# Tuning an antibody Fv against DEK

An arginine stands on a helix of DEK, a chromatin-associated protein from flowering plants (Mesangiospermae), forming a basic patch with nearby lysines. Another helical stretch, rich in alanine and glutamate, also contributes to the site. All structures and outcomes here come from computation, with nothing measured experimentally.

Target sequence: MEAEAEAEAARKAEEGIEEKILGALRARVSDFKEQADSITLENVRRTLEKDLGMNAYALDAHKRFIKQSLEQV

Starting Fv: VH: QVQLQQSGAELVKPGASVKISCKASGVTSTDFDMNWVKQRPGKGLEWIGQINLEDGDINYNGKFKGKATLTADKSSSTAYMQLSSLSSEDSAVYFCARDDPSSKFLMMAYWGQGTSVTVSS VL: DIQMTQTTSSLSASLGDRVTISCRASQDIGYYLNWYQQKPDGTVKLLIYYTTRLYSGVPSRFSGSGSGTDYSLTISNLEQEDIATYFCQQYPILLFTFGGGTKLEIK

Predicted structure:
Amino acid sequence: MEAEAEAEAARKAEEGIEEKILGALRARVSDFKEQADSITLENVRRTLEKDLGMNAYALDAHKRFIKQSLEQV
Amino acid sequence: QVQLQQSGAELVKPGASVKISCKASGVTSTDFDMNWVKQRPGKGLEWIGQINLEDGDINYNGKFKGKATLTADKSSSTAYMQLSSLSSEDSAVYFCARDDPSSKFLMMAYWGQGTSVTVSS
Amino acid sequence: DIQMTQTTSSLSASLGDRVTISCRASQDIGYYLNWYQQKPDGTVKLLIYYTTRLYSGVPSRFSGSGSGTDYSLTISNLEQEDIATYFCQQYPILLFTFGGGTKLEIK
Repeated sequence: MEAEAEAEAARKAEEGIEEKILGALRARVSDFKEQADSITLENVRRTLEKDLGMNAYALDAHKRFIKQSLEQV
Repeated sequence: QVQLQQSGAELVKPGASVKISCKASGVTSTDFDMNWVKQRPGKGLEWIGQINLEDGDINYNGKFKGKATLTADKSSSTAYMQLSSLSSEDSAVYFCARDDPSSKFLMMAYWGQGTSVTVSS
Repeated sequence: DIQMTQTTSSLSASLGDRVTISCRASQDIGYYLNWYQQKPDGTVKLLIYYTTRLYSGVPSRFSGSGSGTDYSLTISNLEQEDIATYFCQQYPILLFTFGGGTKLEIK
């Protein structure tokens, strides 16, 4: 009951941040494709953090989602 | 089923280096994060860093940059941690722990048995 | 940096009891909180991830709750095998930080 409400709130928060990440990633697709030979997954996260106005390293918590999203290009 | 086997206990002198191994078995892919965690006697757990065995992505706890070096051998599904310039504060049990890559959430789903490192003069 | 506080360092309970272990973050961690069990022999297992999600193979008597800075682990119907130390862990801020642990004993 309370656990179900908490699980729903957690799901909505995760969806919100995922939508922001996808938006920032789509805005950068051309840039990342141009840098494909030299760019690292860490560099992608640092770039998206700056684009989103987040603190450095904040997107490391979402590294799996970002990697999976990049593979779907 | 996933199992992590760590190398055996180490007794080393101050100033030396040690390299601990962690072999993953029962895995179908090397696309996972291997974490390393320090536990000193009577102390809590400290995360050291992680390495993805497939793509080589590495993240360190800033406290352990320069102390720990993470590497991996994809072909043997083995991760390594080297600790350098050892001192008494490095005496601890060190765990490897891998995530569950089927989840988008980060966690340490499977743990090795621990490797005891004792630094004594 | 973030601090994860488990104010109860040890607690004793009886078989069959309902036990709640608390964990507090020094700042909002947005549900990115996991719980681990370390048995007396040193073995560590994941119990709960993302605040409320039970990991595969973990008994349903374990549950998690919380939001913001305040989180808890609940063990219903305490069993002998639940003698262990329980650690919380956050991961959005400088990746992983563990709480100090709560040792659970059966009296």

Numbering is sequential along each chain. H: and L: mark the binder's heavy and light chains, and unprefixed residues belong to the target.

At the start, H:D31, H:D33, H:D55, H:D57 and H:D99 form salt bridges across R45, K63, R64 and K67, while H:K104 pairs with E18. Light-chain tyrosines lie against A9, A10, A13, E14, A61 and H62. Each round mutates the incumbent, the best design so far.

## Round 1

H:D100→Y + H:P101→S is predicted to bind worse. In CDR-H3, the aspartate only grazes R64, and the tyrosine finds no lasting contact. Serine, like proline, skims R64 and Q68. L:L94 gains packing against D60 and K63, so the contacts do not explain the decline. The starting design stays.

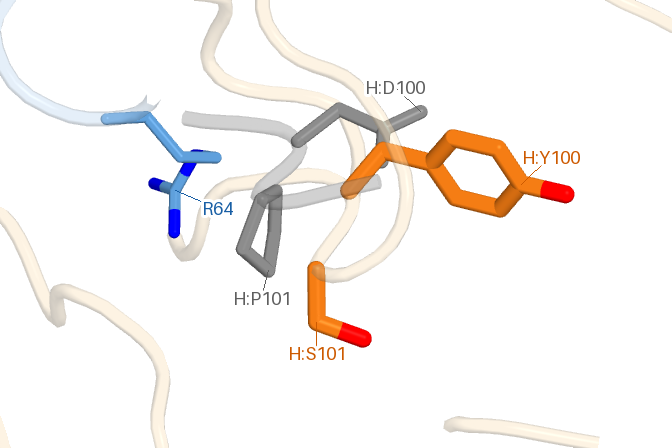
H:D100→Y + H:P101→S near R64, with old side chains gray, new ones orange and target residues blue. The close-ups each come from a single predicted structure, whose polar contacts are dashed; some don't hold up in repeat predictions, and the text doesn't count them.

## Round 2

With H:S103→D + H:L106→V, predicted affinity is far lower. In the incumbent's CDR-H3, H:S103 makes a backbone hydrogen bond with R64, and H:L106 rests against A61 and K63. The variant cannot be placed reliably. Valine's shorter reach or the added charge may be responsible, and neither is kept.

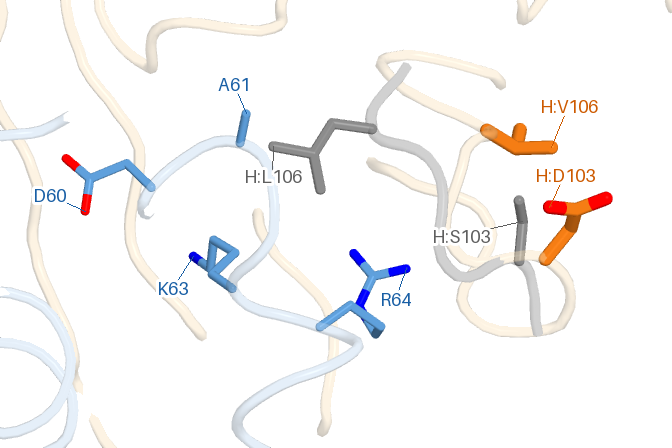
H:S103→D + H:L106→V, overlaid on the earlier pose beside A61, K63 and R64.

## Round 3

H:F105→Y + H:M108→L is expected to reduce affinity. Either ring at H:105 lies against E14, and neither residue at H:108 steadily touches the target. L:Y50 gains a hydrogen bond to E14. No lost contact accounts for the result, though H:108 might help support CDR-H3. The pair is dropped.

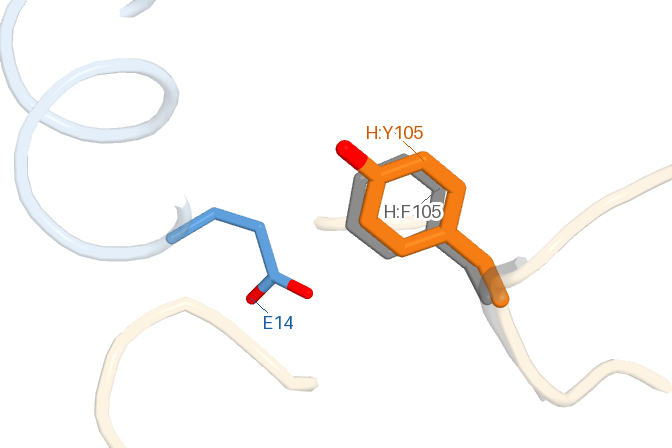
H:F105→Y beside E14.

## Round 4

With H:F105→Y + L:P92→K, the modelled interface improves. The tyrosine keeps its ring against E14 and now hydrogen-bonds to it. In CDR-L3, lysine stays as peripheral as proline, but nearby L:L94 gains packing and a backbone hydrogen bond with D60, and H:D57 meets L41.

Round 3 has the same tyrosine, so the partner mutation appears to matter, perhaps because removing proline lets CDR-L3 settle. Both mutations enter the incumbent.

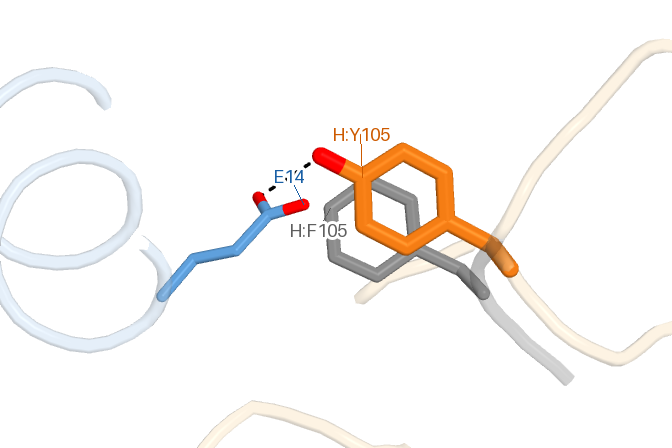
H:F105→Y and the target's E14.

## Round 5

H:Q50→E + L:L94→D is predicted to bind worse. In CDR-H2, a hydrogen bond to K63 becomes a salt bridge. L:D94 pairs with R45 and K63 while keeping the leucine's contacts. However, H:D33 loses its bridge to K63, H:D57 leaves L41, and H:K104 loses packing against E14. The new acids may merely compete for a lysine that is already paired. The incumbent stands.

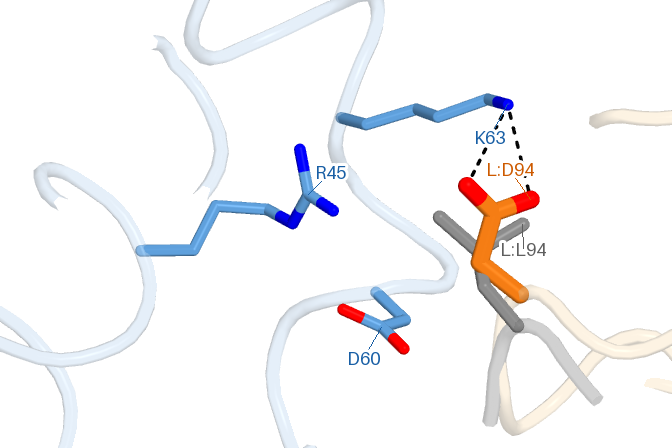
L:L94→D among R45, D60 and K63.

## Round 6

After H:L106→F + L:Y50→E, the modelled interface deteriorates sharply. Phenylalanine lies against K63, whereas leucine covers A61. In CDR-L2, glutamate trades the tyrosine's packing and hydrogen bond at A10 for a salt bridge and backbone hydrogen bond with R11.

L:Y31 shifts from A9 toward R11 and E14, and CDR-H3 loses packing against E14. The new charge pair seems a poor exchange for the earlier fit over the alanines, and both mutations are discarded.

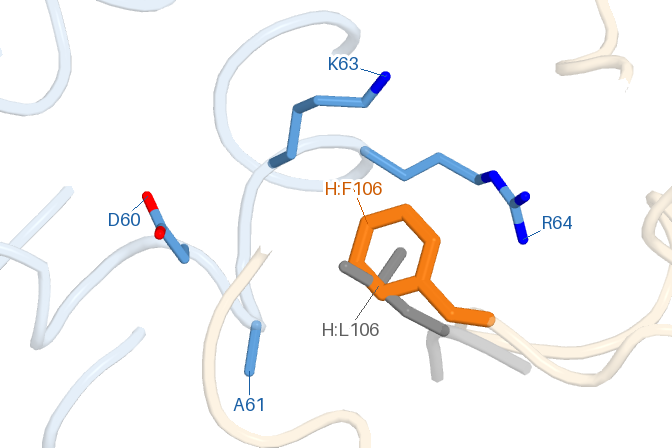
H:L106→F with D60, A61, K63 and R64.

## Round 7

H:Y105→K + L:Y91→W + L:L94→I is expected to reduce affinity greatly. The original residues engage E14, A61 and the D60/K63 pair, respectively, and the variant has no dependable binding geometry. A larger ring or a β-branched side chain might crowd CDR-L3, but the effects cannot be separated. None carries forward.

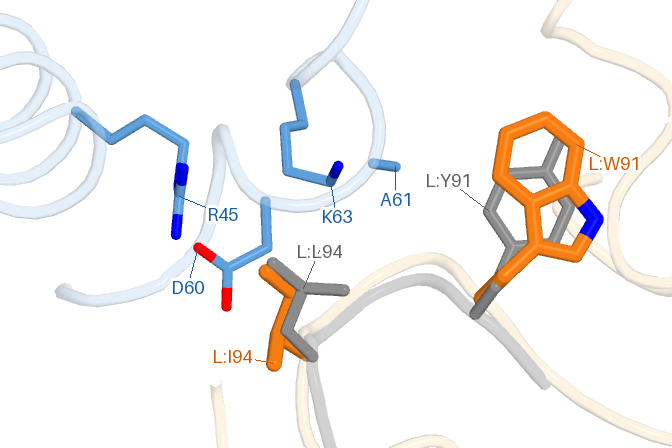
L:Y91→W + L:L94→I, superimposed on the earlier pose near D60, A61 and K63.

## Round 8

For H:D99→Q + H:K104→N + L:K92→N, predicted affinity is much lower. Glutamine replaces the salt bridge to R64 with a hydrogen bond and packing. H:N104 turns to F65 and Q68, giving up the lysine's bridges to E14 and E18, while L:92 remains marginal. Losing the positive charge that faces those glutamates is a plausible cause, though not an isolated one. The incumbent is unchanged.

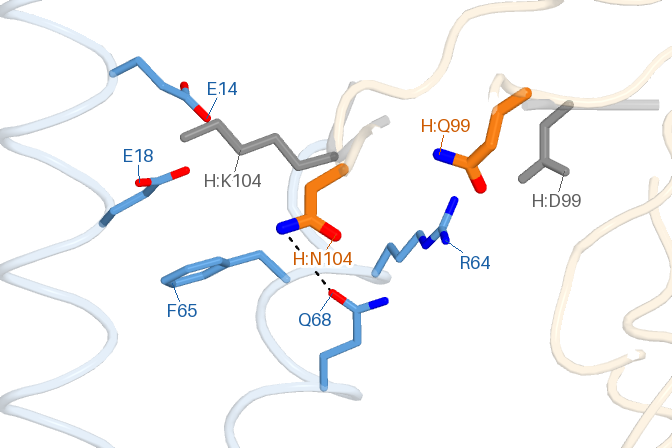
H:D99→Q + H:K104→N with E14, E18, R64, F65 and Q68.

## Round 9

H:P101→N + L:I93→T is predicted to bind better. Asparagine brushes R64 and Q68 just as proline does, and threonine touches Y57 more lightly than isoleucine. The contacts offer no clear reason for the gain, although a freer CDR-H3 backbone is one possibility. Both mutations join the incumbent.

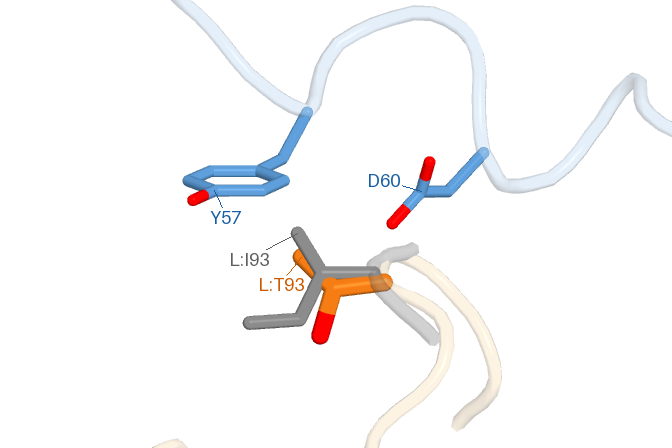
L:I93→T next to Y57 and D60.

## Round 10

H:S102→N + L:L94→D makes the design far less likely to bind, by the model. H:S102 has no stable target contact, whereas L:L94 sits against D60 and K63. No trustworthy pose emerges. As in round 5, an acid beside D60 may be unfavorable, though asparagine could also disturb CDR-H3. Neither is retained.

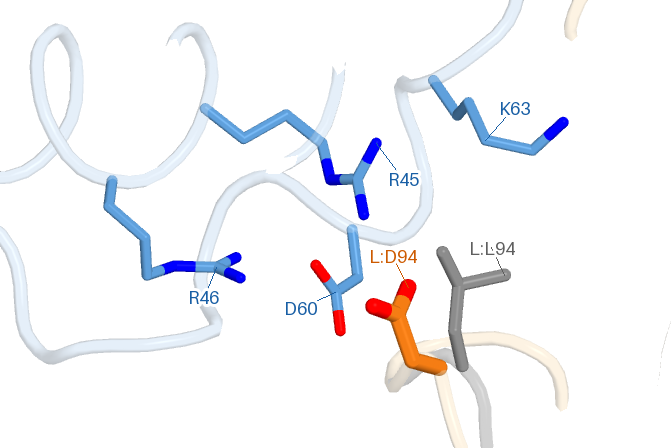
L:L94→D, overlaid on the earlier pose with R45, R46, D60 and K63.

## Round 11

H:D57→Y + L:L94→F is predicted to bind much worse. In the incumbent, H:D57 of CDR-H2 leans on L41, and L:L94 fits against D60 and K63. The variant's placement is uncertain, so crowding by the aromatic rings is only an inference. The incumbent holds.

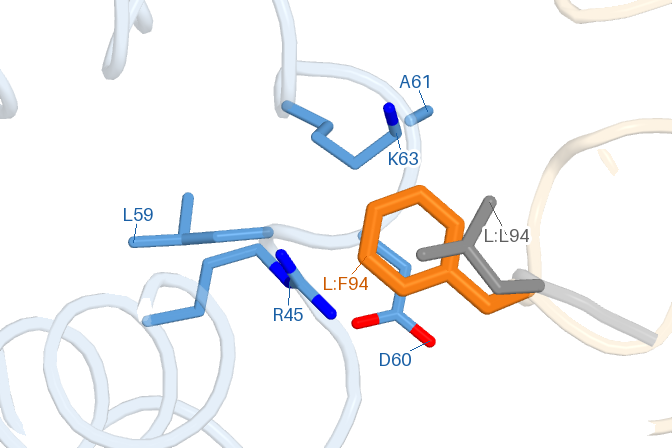
L:L94→F, set on the earlier pose near R45, D60 and K63.

## Round 12

With H:D33→N + H:D99→S, predicted affinity is far lower. H:D33 in CDR-H1 forms salt bridges with K63 and R64, and H:D99 also pairs with R64. The neutral replacements yield no convincing complex. Removing both acids probably leaves the basic patch poorly compensated, and the variant is rejected.

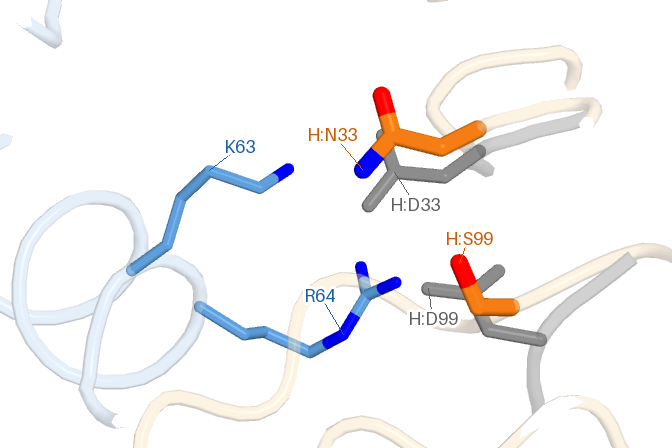
H:D33→N + H:D99→S, overlaid on the earlier pose beside K63 and R64.

## Round 13

Under H:N59→D + H:D99→I + L:T93→R, the modelled interface deteriorates. H:D59 in CDR-H2 gains a salt bridge to K63 but sits near the like-charged E42. Isoleucine loses contact with R64, and L:R93 settles against Y57.

H:D33 also loses its bridge to R64. New contacts from H:N101 and H:L106 to R64, and from H:D57 to K63, apparently do not offset the costs. Nothing is carried forward.

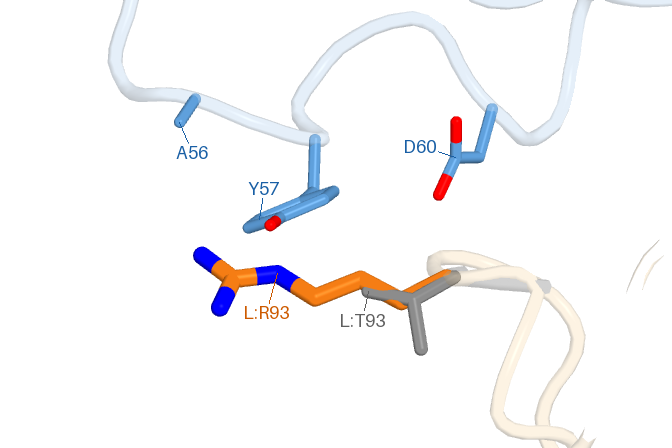
L:T93→R near A56, Y57 and D60.

## Round 14

H:D99→L + H:L106→F is expected to reduce affinity substantially. The mutations remove an acid paired with R64 and enlarge the side chain over A61, leaving no reliable pose. Leucine's side chain cannot hydrogen-bond to arginine, and phenylalanine also features in the decline of round 6, so either may contribute. Both are dropped.

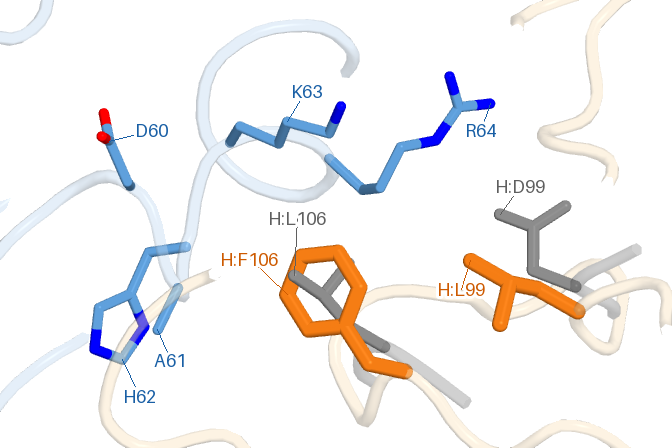
H:D99→L + H:L106→F with the target stretch from D60 to R64.

## Round 15

The H:D99→R + H:Y105→F variant is far less likely to bind, by the model. It puts a positive charge where an acid pairs with R64 and removes the hydroxyl near E14. Its orientation is unresolved. Since the starting design accommodates H:F105, repulsion between the arginines is the likelier cause. The incumbent remains.

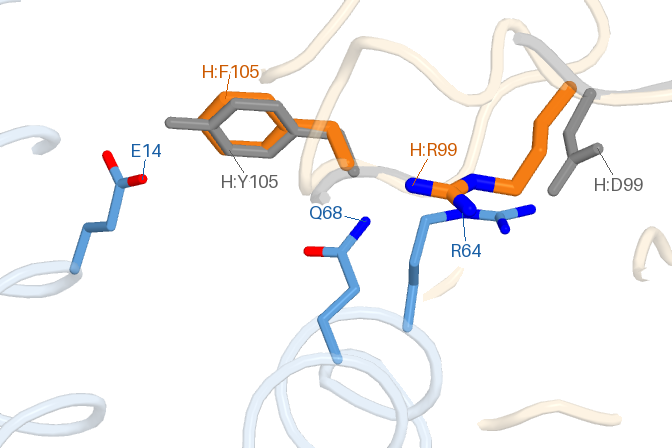
H:D99→R + H:Y105→F, superimposed on the earlier pose with E14, R64 and Q68.

## Round 16

H:N101→P + L:K92→P is predicted to bind worse. Both positions regain their starting prolines and touch the target only lightly, before and after. H:D57 leaves L41, while H:L106 gains contact with K63. The result suggests that at least one proline constrains its loop unfavorably, so the reversions are not kept.

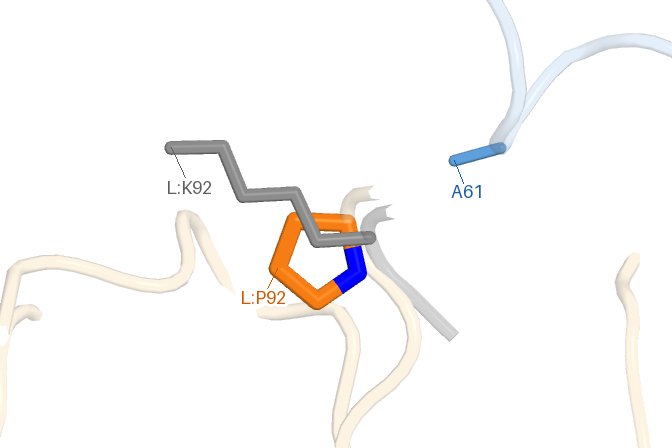
L:K92→P beside A61.

## Round 17

With H:D31→N + H:S103→N + L:Y32→D, the modelled interface deteriorates severely. In CDR-H1, H:N31 exchanges the salt bridge to K67 for a backbone hydrogen bond with R64. H:N103 moves from R64 to F65 and Q68. In CDR-L1, aspartate loses the tyrosine's packing over A61 and H62 and its hydrogen bond to H62. Added CDR-H3 contacts seem unable to replace the ring and the charge pair, and the variant is set aside.

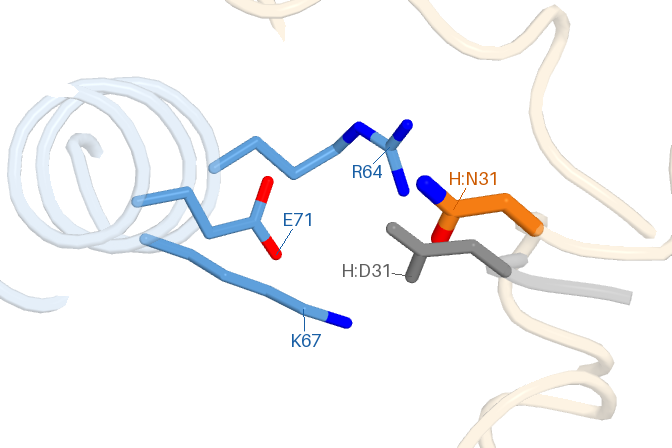
H:D31→N with R64, K67 and E71.

## Round 18

H:D99→Q + H:Y105→T + L:K92→V is expected to enhance affinity. Glutamine lies against R64 without a salt bridge, threonine only skims E14 and R64, and valine stays peripheral. R64 also loses its bridge to H:D33, but gains hydrogen bonds from H:N101 and packing from H:L106. H:Q50 releases K63, and H:D57 leaves L41.

The smaller residue at H:105 may let CDR-H3 close around the arginine. Glutamine also appears in round 8, so its value probably depends on its neighbors. All three mutations are kept.

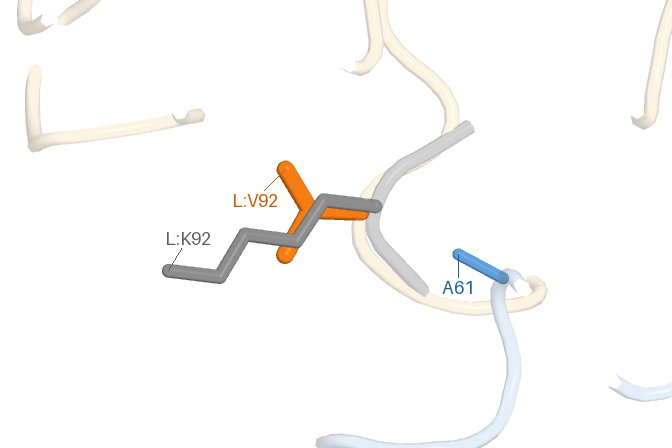
L:K92→V beside A61.

## The resulting design

The round 18 variant is the best overall, with far higher predicted affinity than the start. It carries H:D99→Q + H:P101→N + H:F105→T + L:P92→V + L:I93→T, and its complex is modelled with confidence.

Final Fv: VH: QVQLQQSGAELVKPGASVKISCKASGVTSTDFDMNWVKQRPGKGLEWIGQINLEDGDINYNGKFKGKATLTADKSSSTAYMQLSSLSSEDSAVYFCARQDNSSKTLMMAYWGQGTSVTVSS VL: DIQMTQTTSSLSASLGDRVTISCRASQDIGYYLNWYQQKPDGTVKLLIYYTTRLYSGVPSRFSGSGSGTDYSLTISNLEQEDIATYFCQQYVTLLFTFGGGTKLEIK

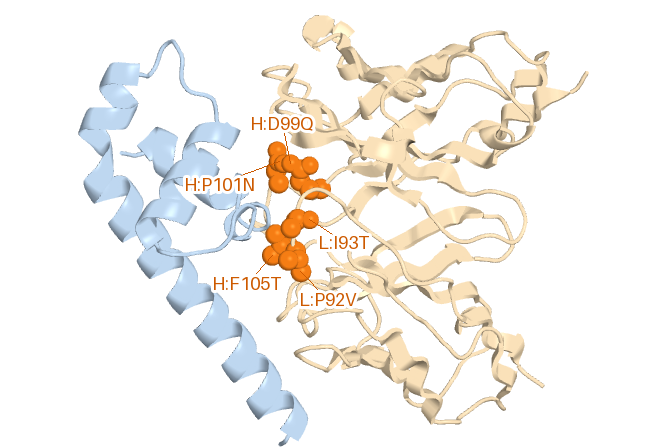
The whole final complex, with the target pale blue, the binder pale orange and side chains that differ from the start as orange spheres.

## What the predictions favor

Most mutations are tested in combination, so these preferences are inferences. On the basic patch, the predictions favor acids facing the lysines: H:D33 for K63, and H:D31 and H:D55 for K67. R64 accepts either salt bridges or a neutral, largely polar surround, with H:Q99 and H:L106 packing and H:N101 and H:S103 hydrogen-bonding.

On the acidic helix, they favor positive partners, with H:K104 at E18 and L:R53 at E14 in the final model. Tyrosines at L:31, L:32, L:50 and L:91 cover the alanines and H62, and leucine suits L:94 beside D60 and K63. H:105 need not be aromatic.

The predictions disfavor arginine or aliphatic residues at H:99, neutralizing H:33 and H:99 together, acids in place of L:Y32 or L:Y50, and restoring both prolines at H:101 and L:92. Every variant that replaces H:L106 or L:L94 is predicted to bind worse, including those that add salt bridges.